Designing a minibinder against a DUF7064 domain-containing protein from Embleya hyalina

Target sequence: MVLRGEEIPVDSYGFRDRSWGPRSQFGPGLMQSPARRGGYSYATASEHDAFHSITMDFGRGCVSIHGYLLRDGTWAKLARGHREVVERDDATGWAARVVLTGVDTLGRELHAEGRLYNRLGFFLNPNLFTVNGLTEWTFDGVTAWGEDHENFSAAEIRRHSRDWRARRSAG

Starting binder sequence: SLELRMELLDKAFDKIMEVDQKLPPSKRFANPELNMIQYNVLMSIYFAKSEKEMKEAYKKFLKEIEEFKKNQ

Predicted starting complex, target first:
Amino acid sequence: MVLRGEEIPVDSYGFRDRSWGPRSQFGPGLMQSPARRGGYSYATASEHDAFHSITMDFGRGCVSIHGYLLRDGTWAKLARGHREVVERDDATGWAARVVLTGVDTLGRELHAEGRLYNRLGFFLNPNLFTVNGLTEWTFDGVTAWGEDHENFSAAEIRRHSRDWRARRSAG
Amino acid sequence: SLELRMELLDKAFDKIMEVDQKLPPSKRFANPELNMIQYNVLMSIYFAKSEKEMKEAYKKFLKEIEEFKKNQ
């Protein structure tokens, strides 16, 4: 980080964790358990306007654990944020539309709406299934291309797919 | 452990940002190769089920980031 040319101290790591609220409230096993779901979202509109957000779900919704906002050339880490899937593809249950919100360490608000195209699902490794989509993002009054990845543990994608098929059969 | 997972994530994020900020302004936050390196290491560490997997993911990341730097 180029702010004042100083290294970010190790305790700034706790700053990133504050986007989750109090750590004792993350639930049993957060300290030693892998993530069950997550997201990776980014868009680059120009050298002056972009965002990246990594979100994870440890049982309390898909909240930001890392990211940044670049606005008008000024970079800052996200202090908190949230990813919500607001529409899923009926056939697959994969995300079709998402909303990403957050606030950076300068107090600037991020609100991005993404529509996913050309989705591809695959195992990145034996523990992790990802659905990667080319995404048209609208944020800060502009539209820019990027990606949105919805990440699932192996167990979670099986459960999600089963539940989605059951939903379609019932209805 | 959670402590190791968080430590390696912090180190990876800081290294990625250090490298990104040294890129020409036109390539910052938009370099596809660096974005993929970031995605792979962070997701591999967050979803890792053991400290061995975490360390292996971080070691692979260090190799990839050094190769990226040499090719700039």
């Amino acid at each position: 980080m180029v702010l004042r040319g100083e290294e970010i101290p190790v305790d700034s790591y706790g700053f990133r964790d504050r986007s989750w609220g109090p750590r004792s409230q993350f639930g049993p096993g957060l300290m030693q358990s892998p993530a069950r779901r997550g997201g990776y979202s980014y868009a680059t509109a120009s050298e002056h306007d972009a965002f990246h957000s990594i979100t994870m779900d440890f049982g309390r919704g898909c909240v930001s654990i890392h990211g940044y906002l670049l606005r008008d050339g000024t970079w800052a880490k996200l202090a908190r944020g949230h990813r919500e899937v607001v529409e899923r593809d009926d056939a697959t249950g994969w995300a079709a539309r998402v909303v990403l919100t957050g606030v950076d360490t300068l107090g600037r608000e991020l609100h991005a709406e993404g529509r996913l195209y050309n989705r591809l699902g695959f195992f990145l490794n034996p523990n992790l299934f990802t659905v990667n989509g080319l995404t048209e993002w609208t944020f800060d009054g502009v539209t820019a291309w990027g990606e949105d990845h919805e990440n699932f543990s192996a167990a979670e994608i099986r459960r999600h797919s089963r539940d989605w098929r059951a939903r379609r059969s019932a209805g | 452990s959670l402590e190791l997972r968080m430590e390696l994530l912090d180190k990876a994020f800081d290294k990625i940002m250090e490298v990104d900020q040294k890129l020409p302004p036109s390539k910052r936050f938009a370099n596809p190769e660096l974005n993929m390196i970031q995605y792979n290491v962070l997701m591999s560490i967050y979803f890792a089920k053991s400290e061995k997997e975490m360390k292996e993911a971080y070691k692979k990341f260090l190799k990839e980031i050094e190769e990226f730097k040499k090719n700039q």

The site centres on the target's strands, where hydrophobic I54, M56 and W75 lie among polar H52, H66, H149 and N151, with R36, R37 and F58 in nearby loops. The 72-residue binder has three helices. Each step alters the parent sequence, meaning the best design so far. All structures here are computed, and each verdict rests on a prediction of the interface, not on measured affinity.

What happens when the binder swaps F to S at position 13, in helix 1?

Prediction: Binding is expected to stay about the same, and the parent is kept. The binder's F13 rests against target H66, which the small serine only grazes. New contacts elsewhere, including a salt bridge from binder D10 to target R23, may offset the loss.

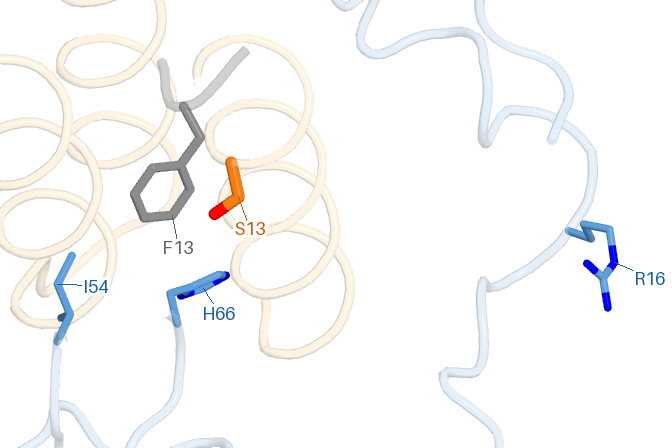
F to S at position 13 near target R16, I54 and H66, with the old side chain gray, the new one orange and target residues blue. Dashes in these pictures mark polar contacts in a single prediction; the description keeps to bonds found in a majority of the models.

How does helix 1 take L to Y at position 2 together with R to T at position 5?

Prediction: The variant is a comparable predicted binder, so neither swap is kept. Position 2 trades target M31 for F58, while position 5 gives up a faint contact with target Q32 to P34. The pose shifts, and gains seem to balance losses: binder D10 pairs with target K77, but binder M43 leaves target I54 and M56.

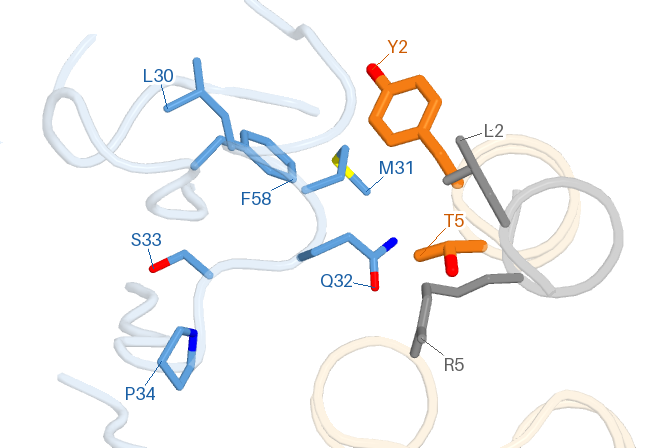
L to Y at position 2 and R to T at position 5, with target L30 to P34 and F58.

What about Q to M at position 21, further along helix 1?

Prediction: Modelled binding hardly changes, and the parent stands. The glutamine has no lasting partner, whereas methionine reaches target W75. An added hydrophobic contact does not guarantee a gain.

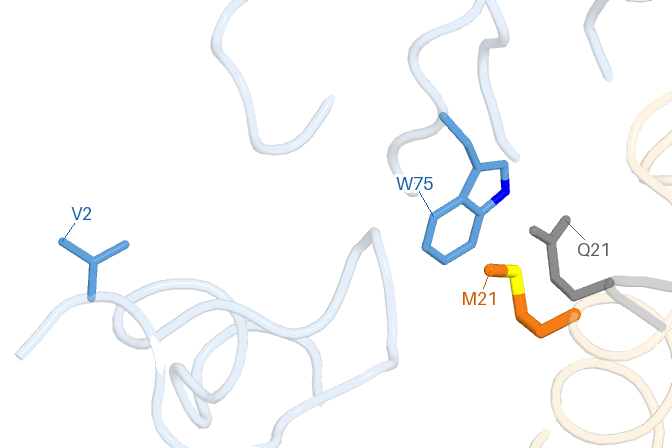
Q to M at position 21, with target V2 and W75.

What follows from R to M at position 5 plus E to K at position 7?

Prediction: This pair makes a poorer predicted binder and is dropped. In the parent's first helix, R5 only brushes the target and E7 has no stable contact. The variant cannot be placed reliably, so the contacts neither explain the decline nor single out a swap.

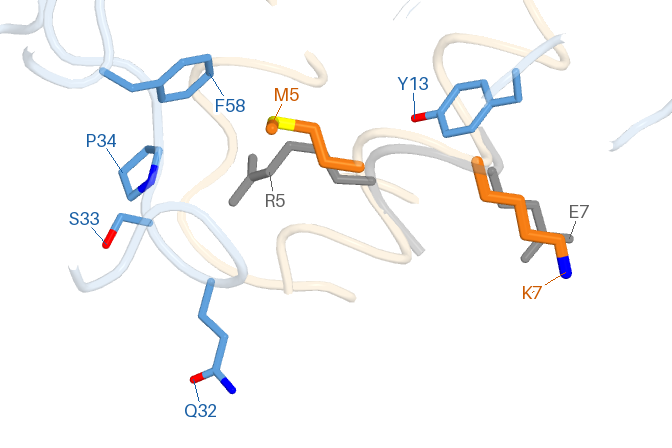
R to M at position 5 and E to K at position 7, overlaid on the parent's pose near target Y13, Q32 to P34 and F58.

How does M to Q at position 43, in helix 2, fare?

Prediction: It is a poorer predicted binder, so M43 stays. The methionine lies against target I54 and M56, and with glutamine no dependable pose emerges. A polar amide probably suits this hydrophobic patch less well.

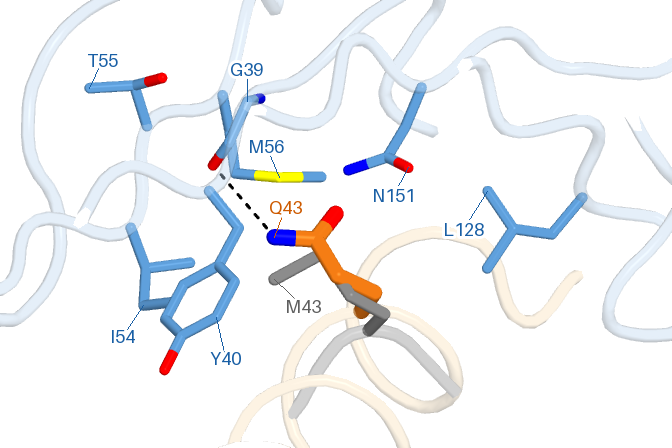
M to Q at position 43, with target Y40, I54, M56 and N151.

What if L to E at position 2 accompanies M to K at position 43?

Prediction: Again the result is a poorer predicted binder, and it is set aside. Charged residues replace those touching target M31, I54 and M56, and the binder's placement becomes uncertain. A penalty for lysine would fit the glutamine result, but this step does not separate the two swaps.

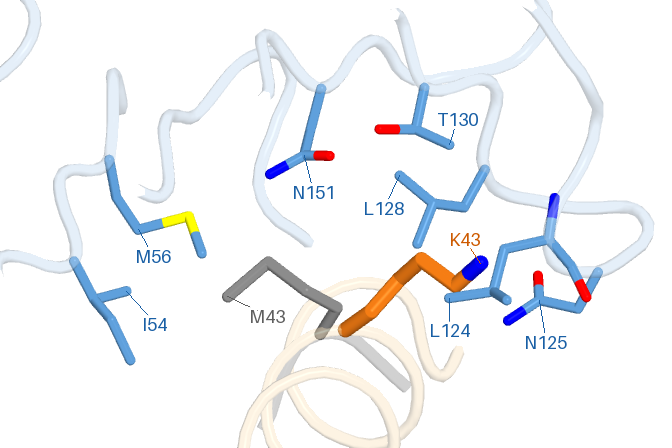
M to K at position 43, overlaid on the parent's pose near target I54, M56, L128 and N151.

And L to E at position 2 combined with R to M at position 5?

Prediction: Together they give a better predicted binder, which becomes the parent sequence. Position 2 leaves target M31 and only skims F58, while M5 settles against that ring, a plausible partner for methionine. In the shifted pose, binder D10 hydrogen-bonds to target H66, though binder M43 loses target I54 and M56. Each swap has already appeared in a losing pair, so the credit belongs to the combination.

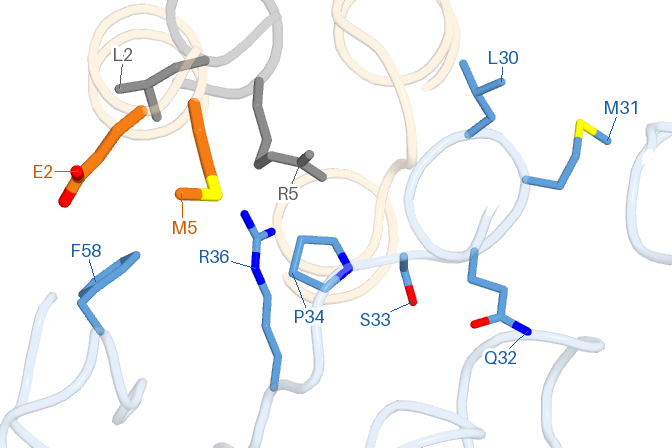
L to E at position 2 and R to M at position 5, with target L30 to P34, R36 and F58.

What does K to E at position 52, in helix 3, do?

Prediction: The design is an equivalent predicted binder, and K52 is retained. The pose moves, but neither side chain holds onto the target, which may be why reversing the charge matters little.

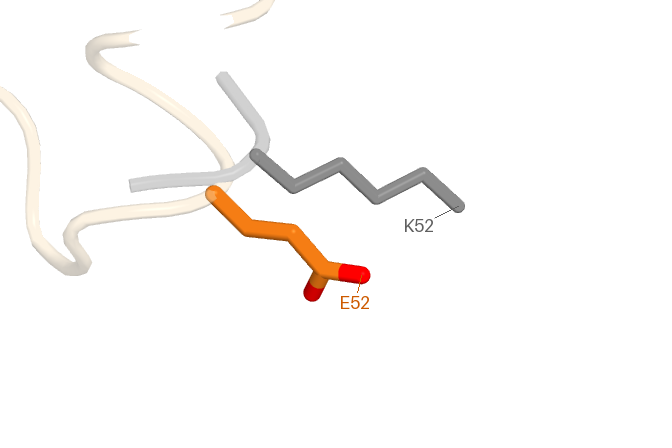
K to E at position 52, with no target residue near enough to draw.

What comes of D to Y at position 10, in helix 1?

Prediction: A far poorer predicted binder results, so D10 remains. The aspartate touches and hydrogen-bonds to target H66, whereas the tyrosine variant finds no trustworthy pose. Losing the negative charge, adding a bulky ring or both could be responsible.

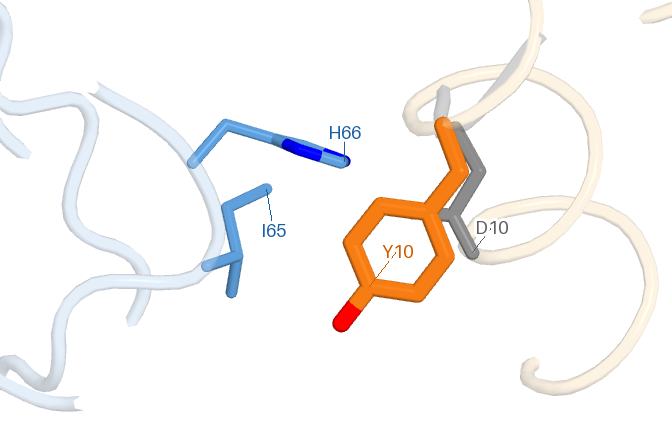
D to Y at position 10, overlaid on the parent's pose beside target I65 and H66.

How does the same helix respond to I to T at position 16?

Prediction: This is a better predicted binder, and T16 is carried forward. Neither residue makes a lasting target contact, although binder F13 now also reaches target I54. The effect may be indirect, and the contacts do not establish its cause.

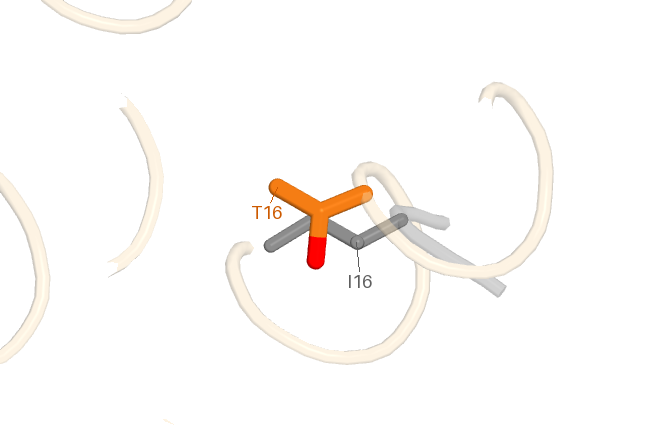
I to T at position 16, with no target residue within drawing range.

What is the effect of F to L at position 13?

Prediction: Leucine yields a better predicted binder and joins the parent sequence. The phenylalanine touches target I54, H66, G67 and K77, of which leucine keeps only H66. As the pose shifts, binder E2, N35 and Q38 meet target M31, H52 and I54, respectively, while a hydrogen bond to target H66, a salt bridge to K77 and a contact with W75 disappear. The smaller side chain may let helix 2 seat more favorably.

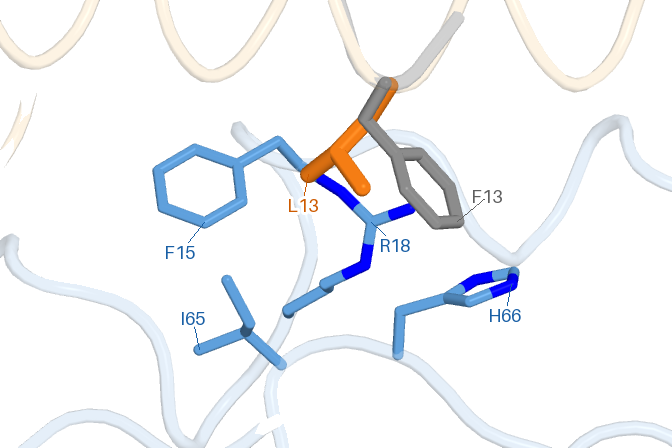
F to L at position 13, with the old binder overlaid on the new pose near target F15, R18, I65 and H66.

What about L to Q at position 13?

Prediction: The variant is a far poorer predicted binder, and leucine stays. Glutamine loses the packing against target H66 and merely brushes W20 and I65, while the pose shifts and binder Y46 stops packing against target R37. Polarity alone is an incomplete explanation, since serine is tolerated here in an earlier parent. Side-chain length or the surrounding sequence may also matter.

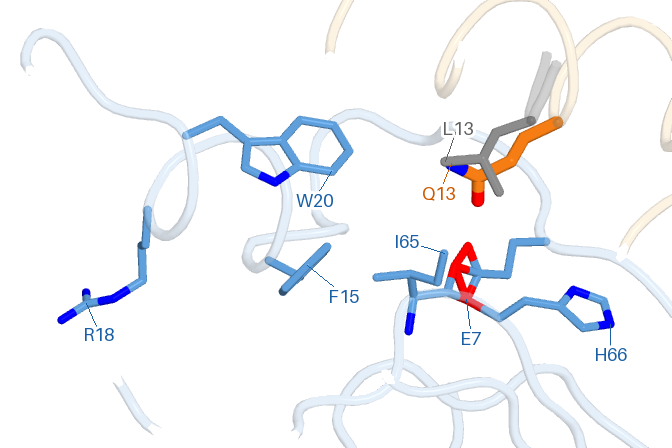
L to Q at position 13, with target R18, W20, I65 and H66.

Where does Y to A at position 46, in helix 2, lead?

Prediction: It leads to a far poorer predicted binder and is discarded. The tyrosine lies against target R36, R37, M56 and F58 and hydrogen-bonds to the backbone of R37 and D57. Alanine keeps only M56, in a different pose. This suggests that tyrosine anchors the helix through both packing and hydrogen bonding.

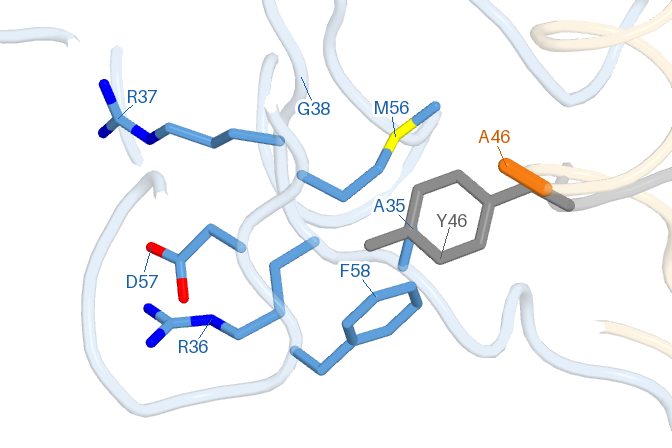
Y to A at position 46, with target R36, R37, M56, D57 and F58.

What happens with F to E at position 29, in the loop after helix 1?

Prediction: This too is a far poorer predicted binder, so F29 is kept. Its ring nestles against target I8, Y68 and W75. Glutamate instead meets target A155 and forms a salt bridge with R159 in another pose, which apparently cannot make up for the lost aromatic packing.

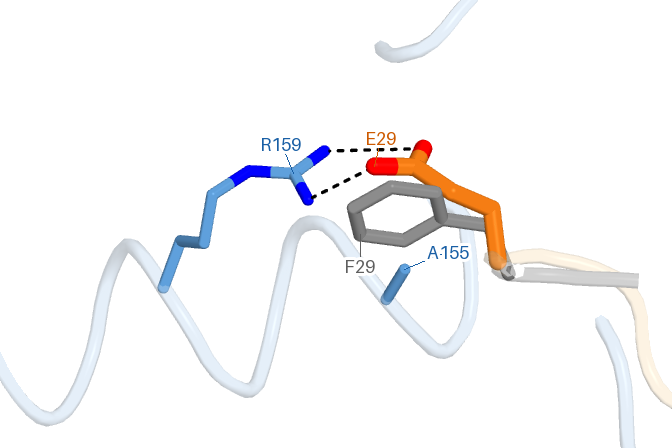
F to E at position 29, with the old binder overlaid on the new pose near target A155 and R159.

How does Q to M at position 38, in helix 2, turn out?

Prediction: Methionine makes a better predicted binder and is adopted. Both side chains touch target I54 and H66. Glutamine's hydrogen bond to H66 is lost, while binder M17 gains contact with that histidine. Nonpolar packing seems to be worth more here than the hydrogen bond.

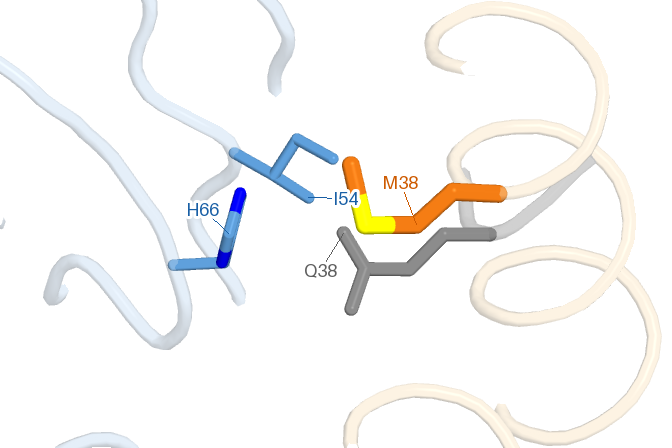
Q to M at position 38, with target I54 and H66.

The best design overall carries E2, M5, L13, T16 and M38. It is a far better predicted binder than the start, and its interface is modelled with confidence.

Final sequence: SEELMMELLDKALDKTMEVDQKLPPSKRFANPELNMIMYNVLMSIYFAKSEKEMKEAYKKFLKEIEEFKKNQ

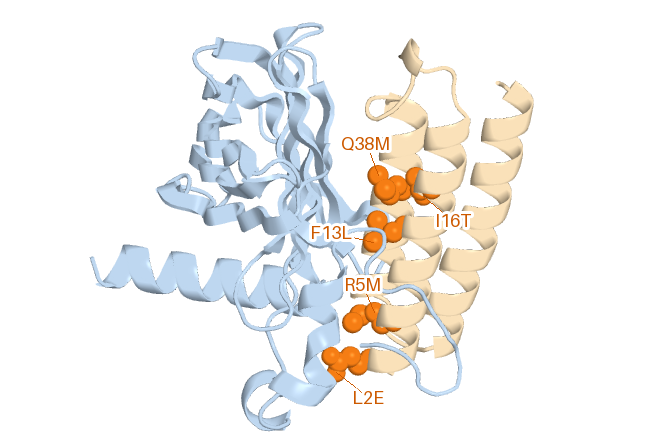
The final complex, with the target pale blue, the binder pale orange and side chains that differ from the start as orange spheres.

The predictions favor a binder with aromatic anchors: F29 against target Y68 and W75, and Y46 among target R36, R37, M56 and F58. Binder Y39 and F47 also make broad contact around target N151, though no step tests them. Flexible hydrophobic side chains suit the surface between the anchors, with binder L13 on target H66, M38 on target I54 and H66, and M43 on target M56. In helix 1, the predictions also favor E2 paired with M5, threonine at position 16, and aspartate at position 10, which ends in a salt bridge with target R18. They argue against stripping the rings from binder positions 29 and 46, placing glutamine at 13 or 43, and putting tyrosine at 10.